# Nanobody substitutions against a FeoA-like domain from Aureispira

The site on this target, a ferrous iron transporter FeoA-like domain-containing protein from Aureispira, posed a mixed chemical problem. A binder had to cover nonpolar side chains on a helix and a neighbouring strand, satisfy exposed backbone groups, and accommodate both positive and negative charges nearby. All structures and outcomes described here came from computation, and none was measured in an experiment.

Target sequence: MVLTDLNVGEKAIIENFNNPQVELVMTDMGCPLGTTIELYHKTLSNGPISIKTASGNLLAIRSNEAKNLTIRKQ

Starting nanobody (VHH): QVQLQESGGGLVQAGGSLRLSCAASGSTFSIYVMGWYRQAPGKEREFVAGILGRRRTYYADSVKGRFTISRDNAKNTVYLQMNSLKPEDTAVYYCAVETSLGVSSGSFSEEAMDYWGQGTQVTVSS

Backbone model:
Amino acid sequence: MVLTDLNVGEKAIIENFNNPQVELVMTDMGCPLGTTIELYHKTLSNGPISIKTASGNLLAIRSNEAKNLTIRKQ
Amino acid sequence: QVQLQESGGGLVQAGGSLRLSCAASGSTFSIYVMGWYRQAPGKEREFVAGILGRRRTYYADSVKGRFTISRDNAKNTVYLQMNSLKPEDTAVYYCAVETSLGVSSGSFSEEAMDYWGQGTQVTVSS
């Protein structure tokens, strides 16, 4: 499944970024492959999706990238 | 609302140094892409330096070896140390940030930047 399939409050494990530049930034911020994230906020349209990291940081990801971010729901 | 405030500009003689600061306030999200741009009178705004994530830095060829970008991760503040200044460095310097990751993140294109500062004047006299 992809990040856009996740509902607010649900947790998932990152399986693939499908974009090397997003992977670089997310890894630098403590979210490499295999880490758990929580969906924090999701708009009704194609607006950005927010996730919460294990460290408690909030990250915003554009919808077009979130559709390519592969996850496994926990 | 993210607000950006540049500081540290001024008048300096050629060969001198200045340190610019840009403080970001009002963001609930981590800021990953921060950059400096400049616009000289009668010219288009151009990229100067950028930082991606906590430590990946990028520079325009015209400033490599003379300018250093850095950030304070705890304060959402970015700095530009400008050494060996030349008259052609005279411009208004703007900071800009991107708050949402996407396919063009880290390109430092002006279209990718979500918020801009008001600018600070740097004048290098010969």

Residues are numbered sequentially along each chain, not by an antibody scheme. In the starting model, CDR1 lay against the target strand around L58 and reached helix residues V25 and M29. CDR2 met target L24, V25 and D28, while CDR3 ran along target A60 and R62. Every substitution was in the nanobody, and each mutant was compared with the parent sequence, the best design up to that point.

## Y32K

The predicted effect of Y32K was negative. In CDR1, the tyrosine had rested against target V25, M29 and L59, whereas the lysine mutant could not be placed reliably on the target. Trading a broad ring for a charged, flexible chain probably suited this nonpolar patch poorly.

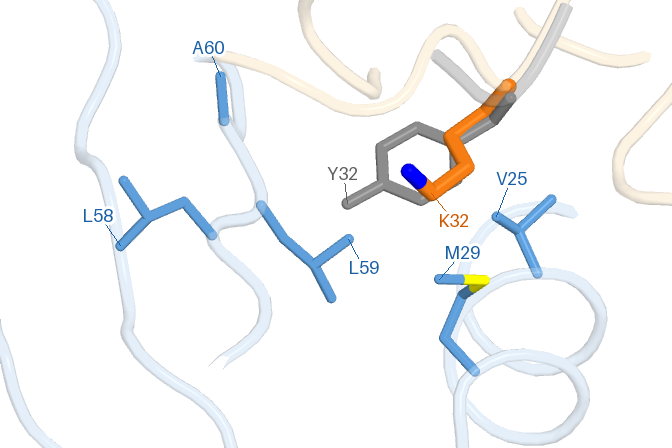
Y32K near target V25, M29, L58, L59 and A60, with the old side chain in gray, the new one in orange and target residues in blue. Dashes in these pictures mark polar contacts in a single prediction; the discussion ignores those that don't recur across predictions.

## T28F

T28F scored about level with the parent sequence. Both side chains at this CDR1 position only grazed target L58, so the ring apparently had little to bury. Nearby adjustments, including a hydrogen bond from binder Y32 to the backbone of target A60, brought no net benefit.

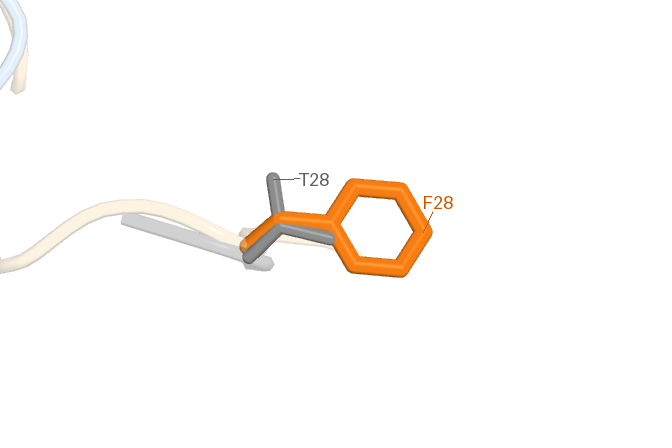
T28F, with no target residue close enough to be drawn.

## L101N

Computed binding went down with L101N. This CDR3 leucine had lain against target V25 and M26 while its backbone hydrogen-bonded to the backbone of target A60 and R62. The mutant had no dependable binding mode, plausibly because a polar amide could not replace the nonpolar contact.

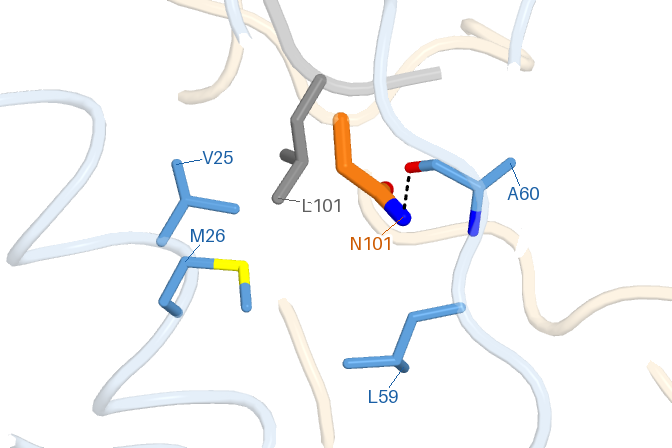
L101N beside target V25, M26, L59 and A60.

## L101F

L101F also scored below the parent sequence, and its position on the target was uncertain. Phenylalanine kept the nonpolar character, which suggested that shape mattered too: a rigid ring may not have fitted where leucine met target V25 and M26.

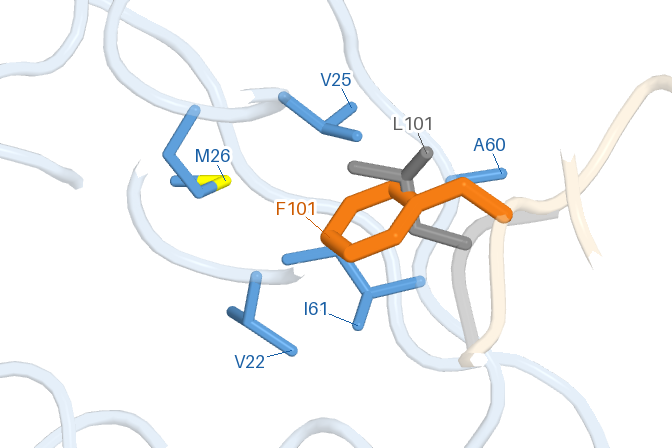
L101F among target V22, V25, M26, A60 and I61.

## F29L

F29L made no appreciable difference. The smaller CDR1 side chain kept its contacts with target L58 and A60 but no longer reached S50. The salt bridge from binder R55 to target D28 also disappeared. Leucine seemed to cover enough of the strand, but the parent sequence was retained.

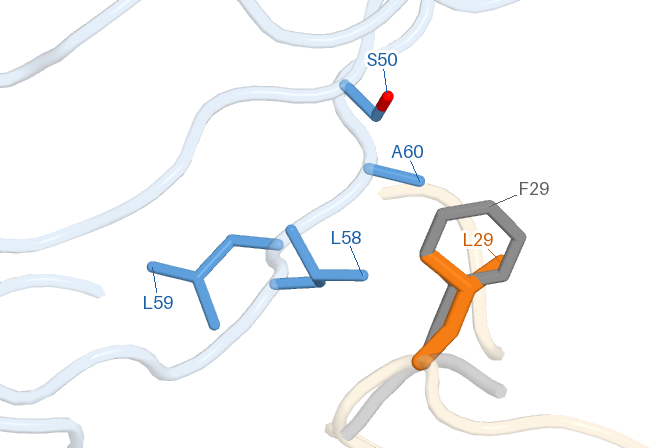
F29L with target S50, L58, L59 and A60.

## R55M

The predicted effect of R55M was neutral. This CDR2 arginine had formed a salt bridge with target D28, which methionine only brushed. The ion pair therefore appeared to contribute little, as is common for charges exposed to water.

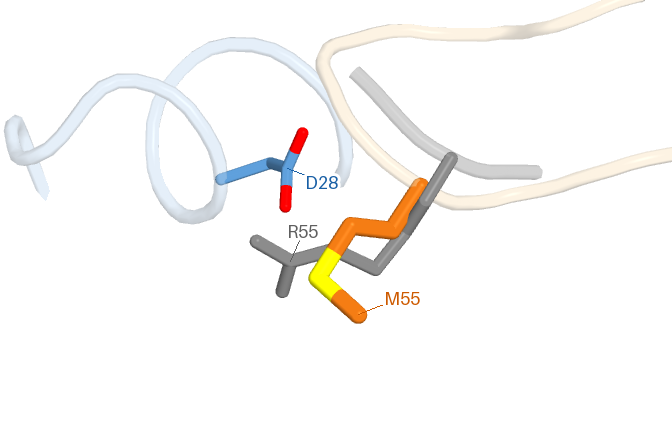
R55M next to target D28.

## L101Y

With L101Y, computed binding went down. No trustworthy arrangement replaced the leucine's fit against target V25 and M26. As with phenylalanine, the ring may have been too bulky, possibly disturbing the backbone pairing with target A60 and R62.

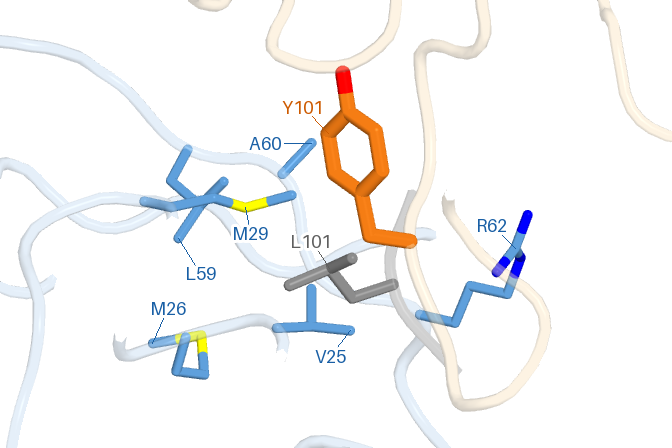
L101Y amid target V25, M26, M29, L59, A60 and R62.

## S30L

S30L left computed binding essentially unchanged. The CDR1 serine's backbone hydrogen bond to target L58 gave way to leucine contacts with M29 and N57, and CDR3 picked up contacts with target I61 and E65. These gains and losses may have cancelled, and serine stayed.

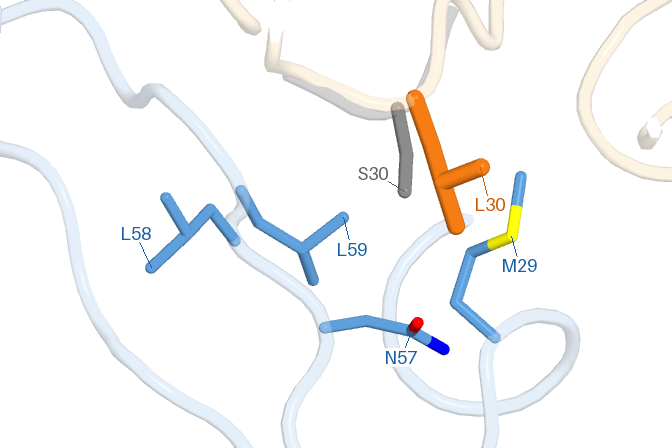
S30L near target M29, N57, L58 and L59.

## R54G+S100G+G102M

The mutant R54G+S100G+G102M scored below the parent sequence. In CDR2, R54 had leaned on target D28 and hydrogen-bonded to it through the backbone. In CDR3, S100 had touched target P48, A60 and R62, while G102 made only glancing contacts. The mutant's placement was unreliable. New glycines could have loosened the loops, or methionine could have crowded the interface, but no substitution could be blamed individually.

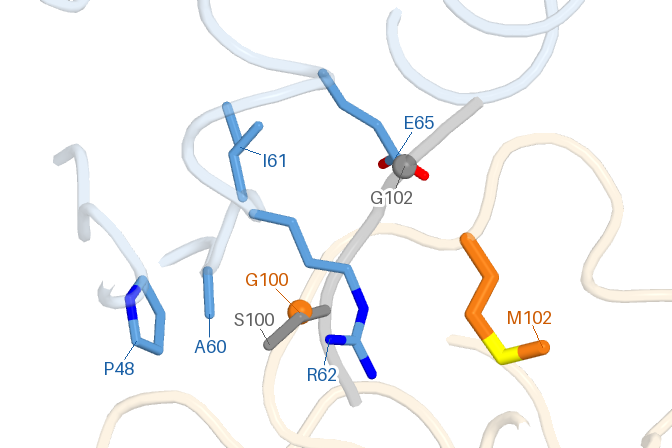
G102M and S100G with target P48, A60, I61, R62 and E65.

## S30R+T99I+L101D

For S30R+T99I+L101D, the predicted effect was negative, and no credible complex emerged. Binder S30 had paired with the backbone of target L58, and T99 in CDR3 had hardly reached target A60. Given the other results at position 101, a carboxylate facing target V25 and M26 was the likeliest cause, although it was not tested alone.

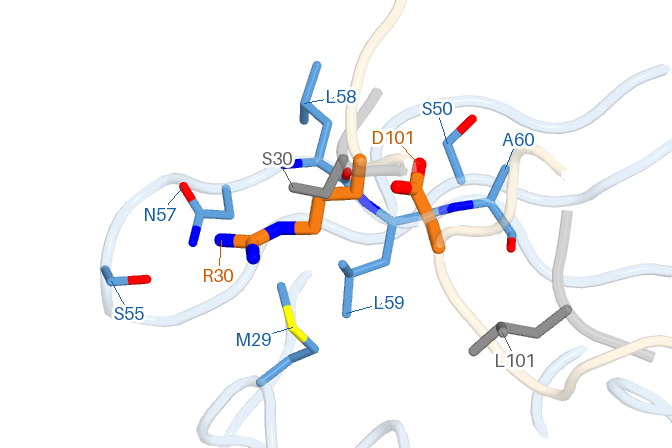
L101D and S30R, laid onto the earlier design's pose, with target M29, S50, S55, N57, L58, L59 and A60.

## R54K

R54K scored much the same as the parent sequence. Lysine preserved the positive charge, the contact with target D28 and the backbone hydrogen bond to it, and also touched target M29. A backbone interaction would be expected to survive such a conservative exchange.

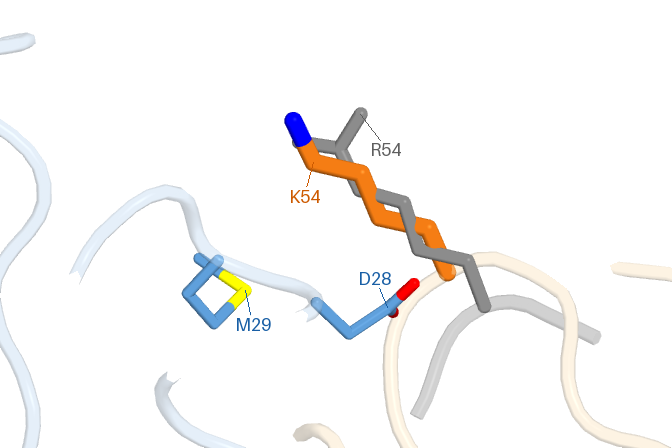
R54K beside target D28 and M29.

## G102D

Computed binding went up sharply with G102D, and this mutant became the parent sequence. The CDR3 glycine had only skimmed target N19, V22, R62 and E65. Aspartate settled against R62 and formed a salt bridge, which apparently outweighed the like charge of nearby E65.

Binder S30 and Y32 also gained hydrogen bonds to the target backbone at L58 and A60, respectively, while binder R55 lost its salt bridge. The same hydrogen bonds had appeared with T28F to no advantage, so the new charge pair was the more likely explanation.

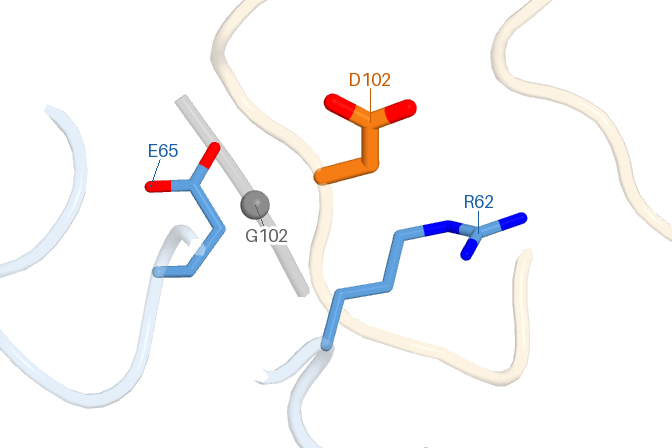
G102D with target R62 and E65.

## R54K

Repeated in the new parent sequence, R54K had no clear predicted effect. Here the arginine had little contact with target D28. The lysine mutant regained the backbone hydrogen bond to it, while binder L101 lost contact with target V22. Arginine was kept.

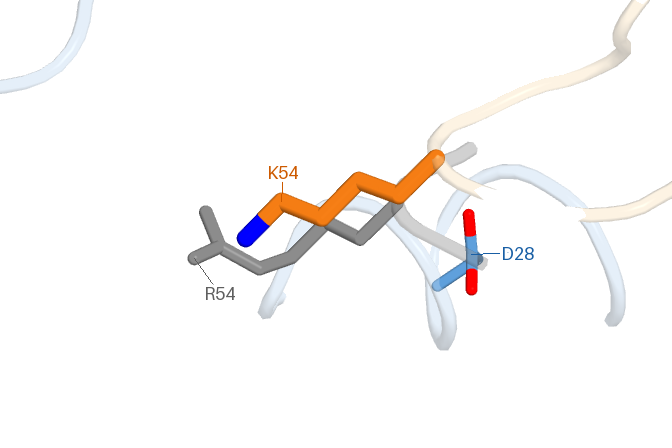
R54K next to target D28.

## Y32L

Y32L scored far below the parent sequence. Tyrosine had spanned target V25, M29, L59 and A60 and hydrogen-bonded to the A60 backbone, but leucine reached only M29. New contacts elsewhere, including a restored salt bridge from binder R55 to target D28, did not compensate. Together with Y32K, this suggested that the position needed the ring's breadth and perhaps its hydroxyl.

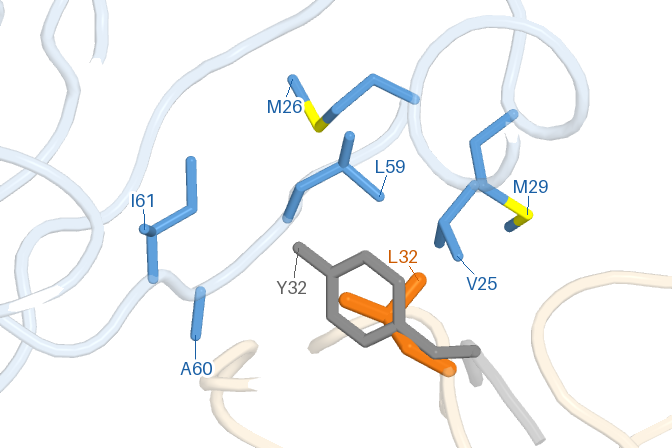
Y32L among target V25, M26, M29, L59, A60 and I61.

## S100I

The predicted effect of S100I was positive, and the substitution was carried forward. In this parent sequence, serine made only light contact with target A60 and R62. Isoleucine nestled against P48, A60, I61 and R62, probably burying nonpolar surface that serine had left open. The gain came although binder L101 lost contact with target V22 and binder S104 lost a hydrogen bond to target E65.

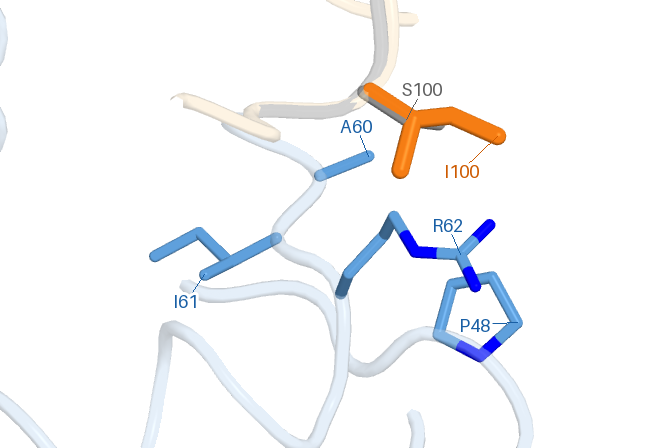
S100I with target P48, A60, I61 and R62.

## S30I

S30I sent computed binding down. Isoleucine kept the backbone pairing with target L58 and added contacts with M29, N57 and L59, but it could not make serine's side-chain hydrogen bond to the L58 backbone. That bond had been absent from the parent sequence of S30L, which might explain why leucine was tolerated. Isoleucine's branching close to the backbone could also have mattered.

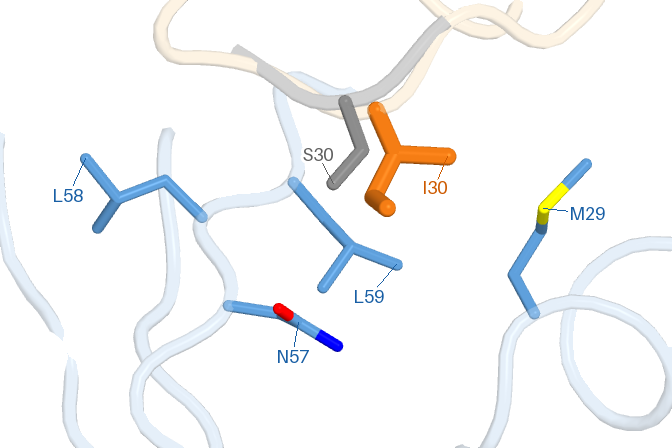
S30I near target M29, N57, L58 and L59.

## G53A+R54Y+R56Y

G53A+R54Y+R56Y scored above the parent sequence and was adopted. In CDR2, A53 made a backbone hydrogen bond to target D28, which glycine had scarcely touched. Y54 kept its backbone bond and added contact with D28, while Y56 stayed against target L24 but gave up the arginine's salt bridge to D28. Binder L52 also came to touch D28, and binder R55 bonded to it through its backbone. The loop seemed to cradle the aspartate more closely, though the credit could not be divided among the substitutions.

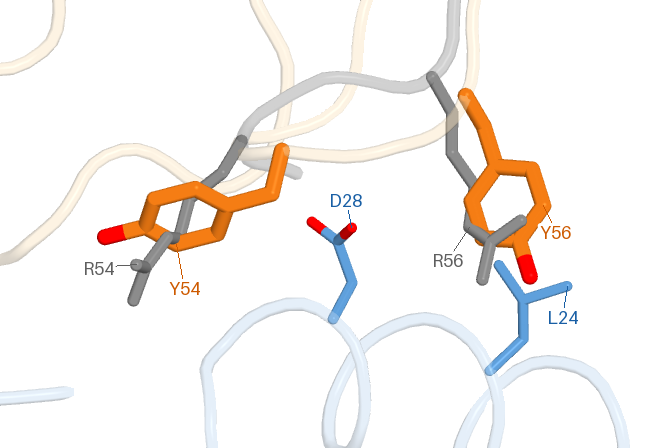
R56Y and R54Y with target L24 and D28.

## G53A+R54Y+R56Y+S100I+G102D

This combination was the best design overall. It scored far above the starting nanobody, and its interface was predicted with confidence.

Final sequence: QVQLQESGGGLVQAGGSLRLSCAASGSTFSIYVMGWYRQAPGKEREFVAGILAYRYTYYADSVKGRFTISRDNAKNTVYLQMNSLKPEDTAVYYCAVETILDVSSGSFSEEAMDYWGQGTQVTVSS

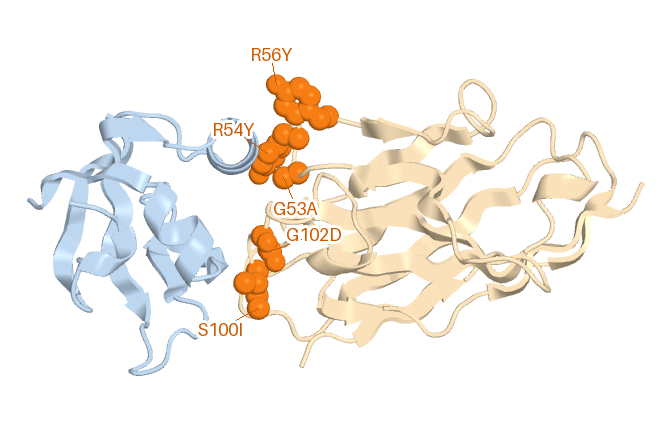
The whole final complex, with the target in pale blue, the binder in pale orange and the side chains that differ from the start as orange spheres.

## What the target wanted from a binder

The predictions favored a nonpolar core of specific shape. Binder Y32 covered target V25, M29 and A60, and binder L101 fitted against V25, M26 and I61 while pairing with the target backbone. Lysine or leucine at 32, and asparagine or the aromatic rings tried at 101, were choices to avoid.

Beside that core, the models preferred aspartate at binder position 102, facing target R62, which gave the largest predicted gain, and a branched nonpolar side chain at 100, against target P48 and A60. Serine remained the safest choice at 30, where extra nonpolar contact brought no benefit.

Around target D28, the predictions favored a CDR2 that offered backbone hydrogen bonds, with A53, Y54 and Y56 supported only as a set. Salt bridges to D28 appeared dispensable. Binder positions 28, 29 and 55 tolerated the substitutions tried there, but none of those raised computed binding.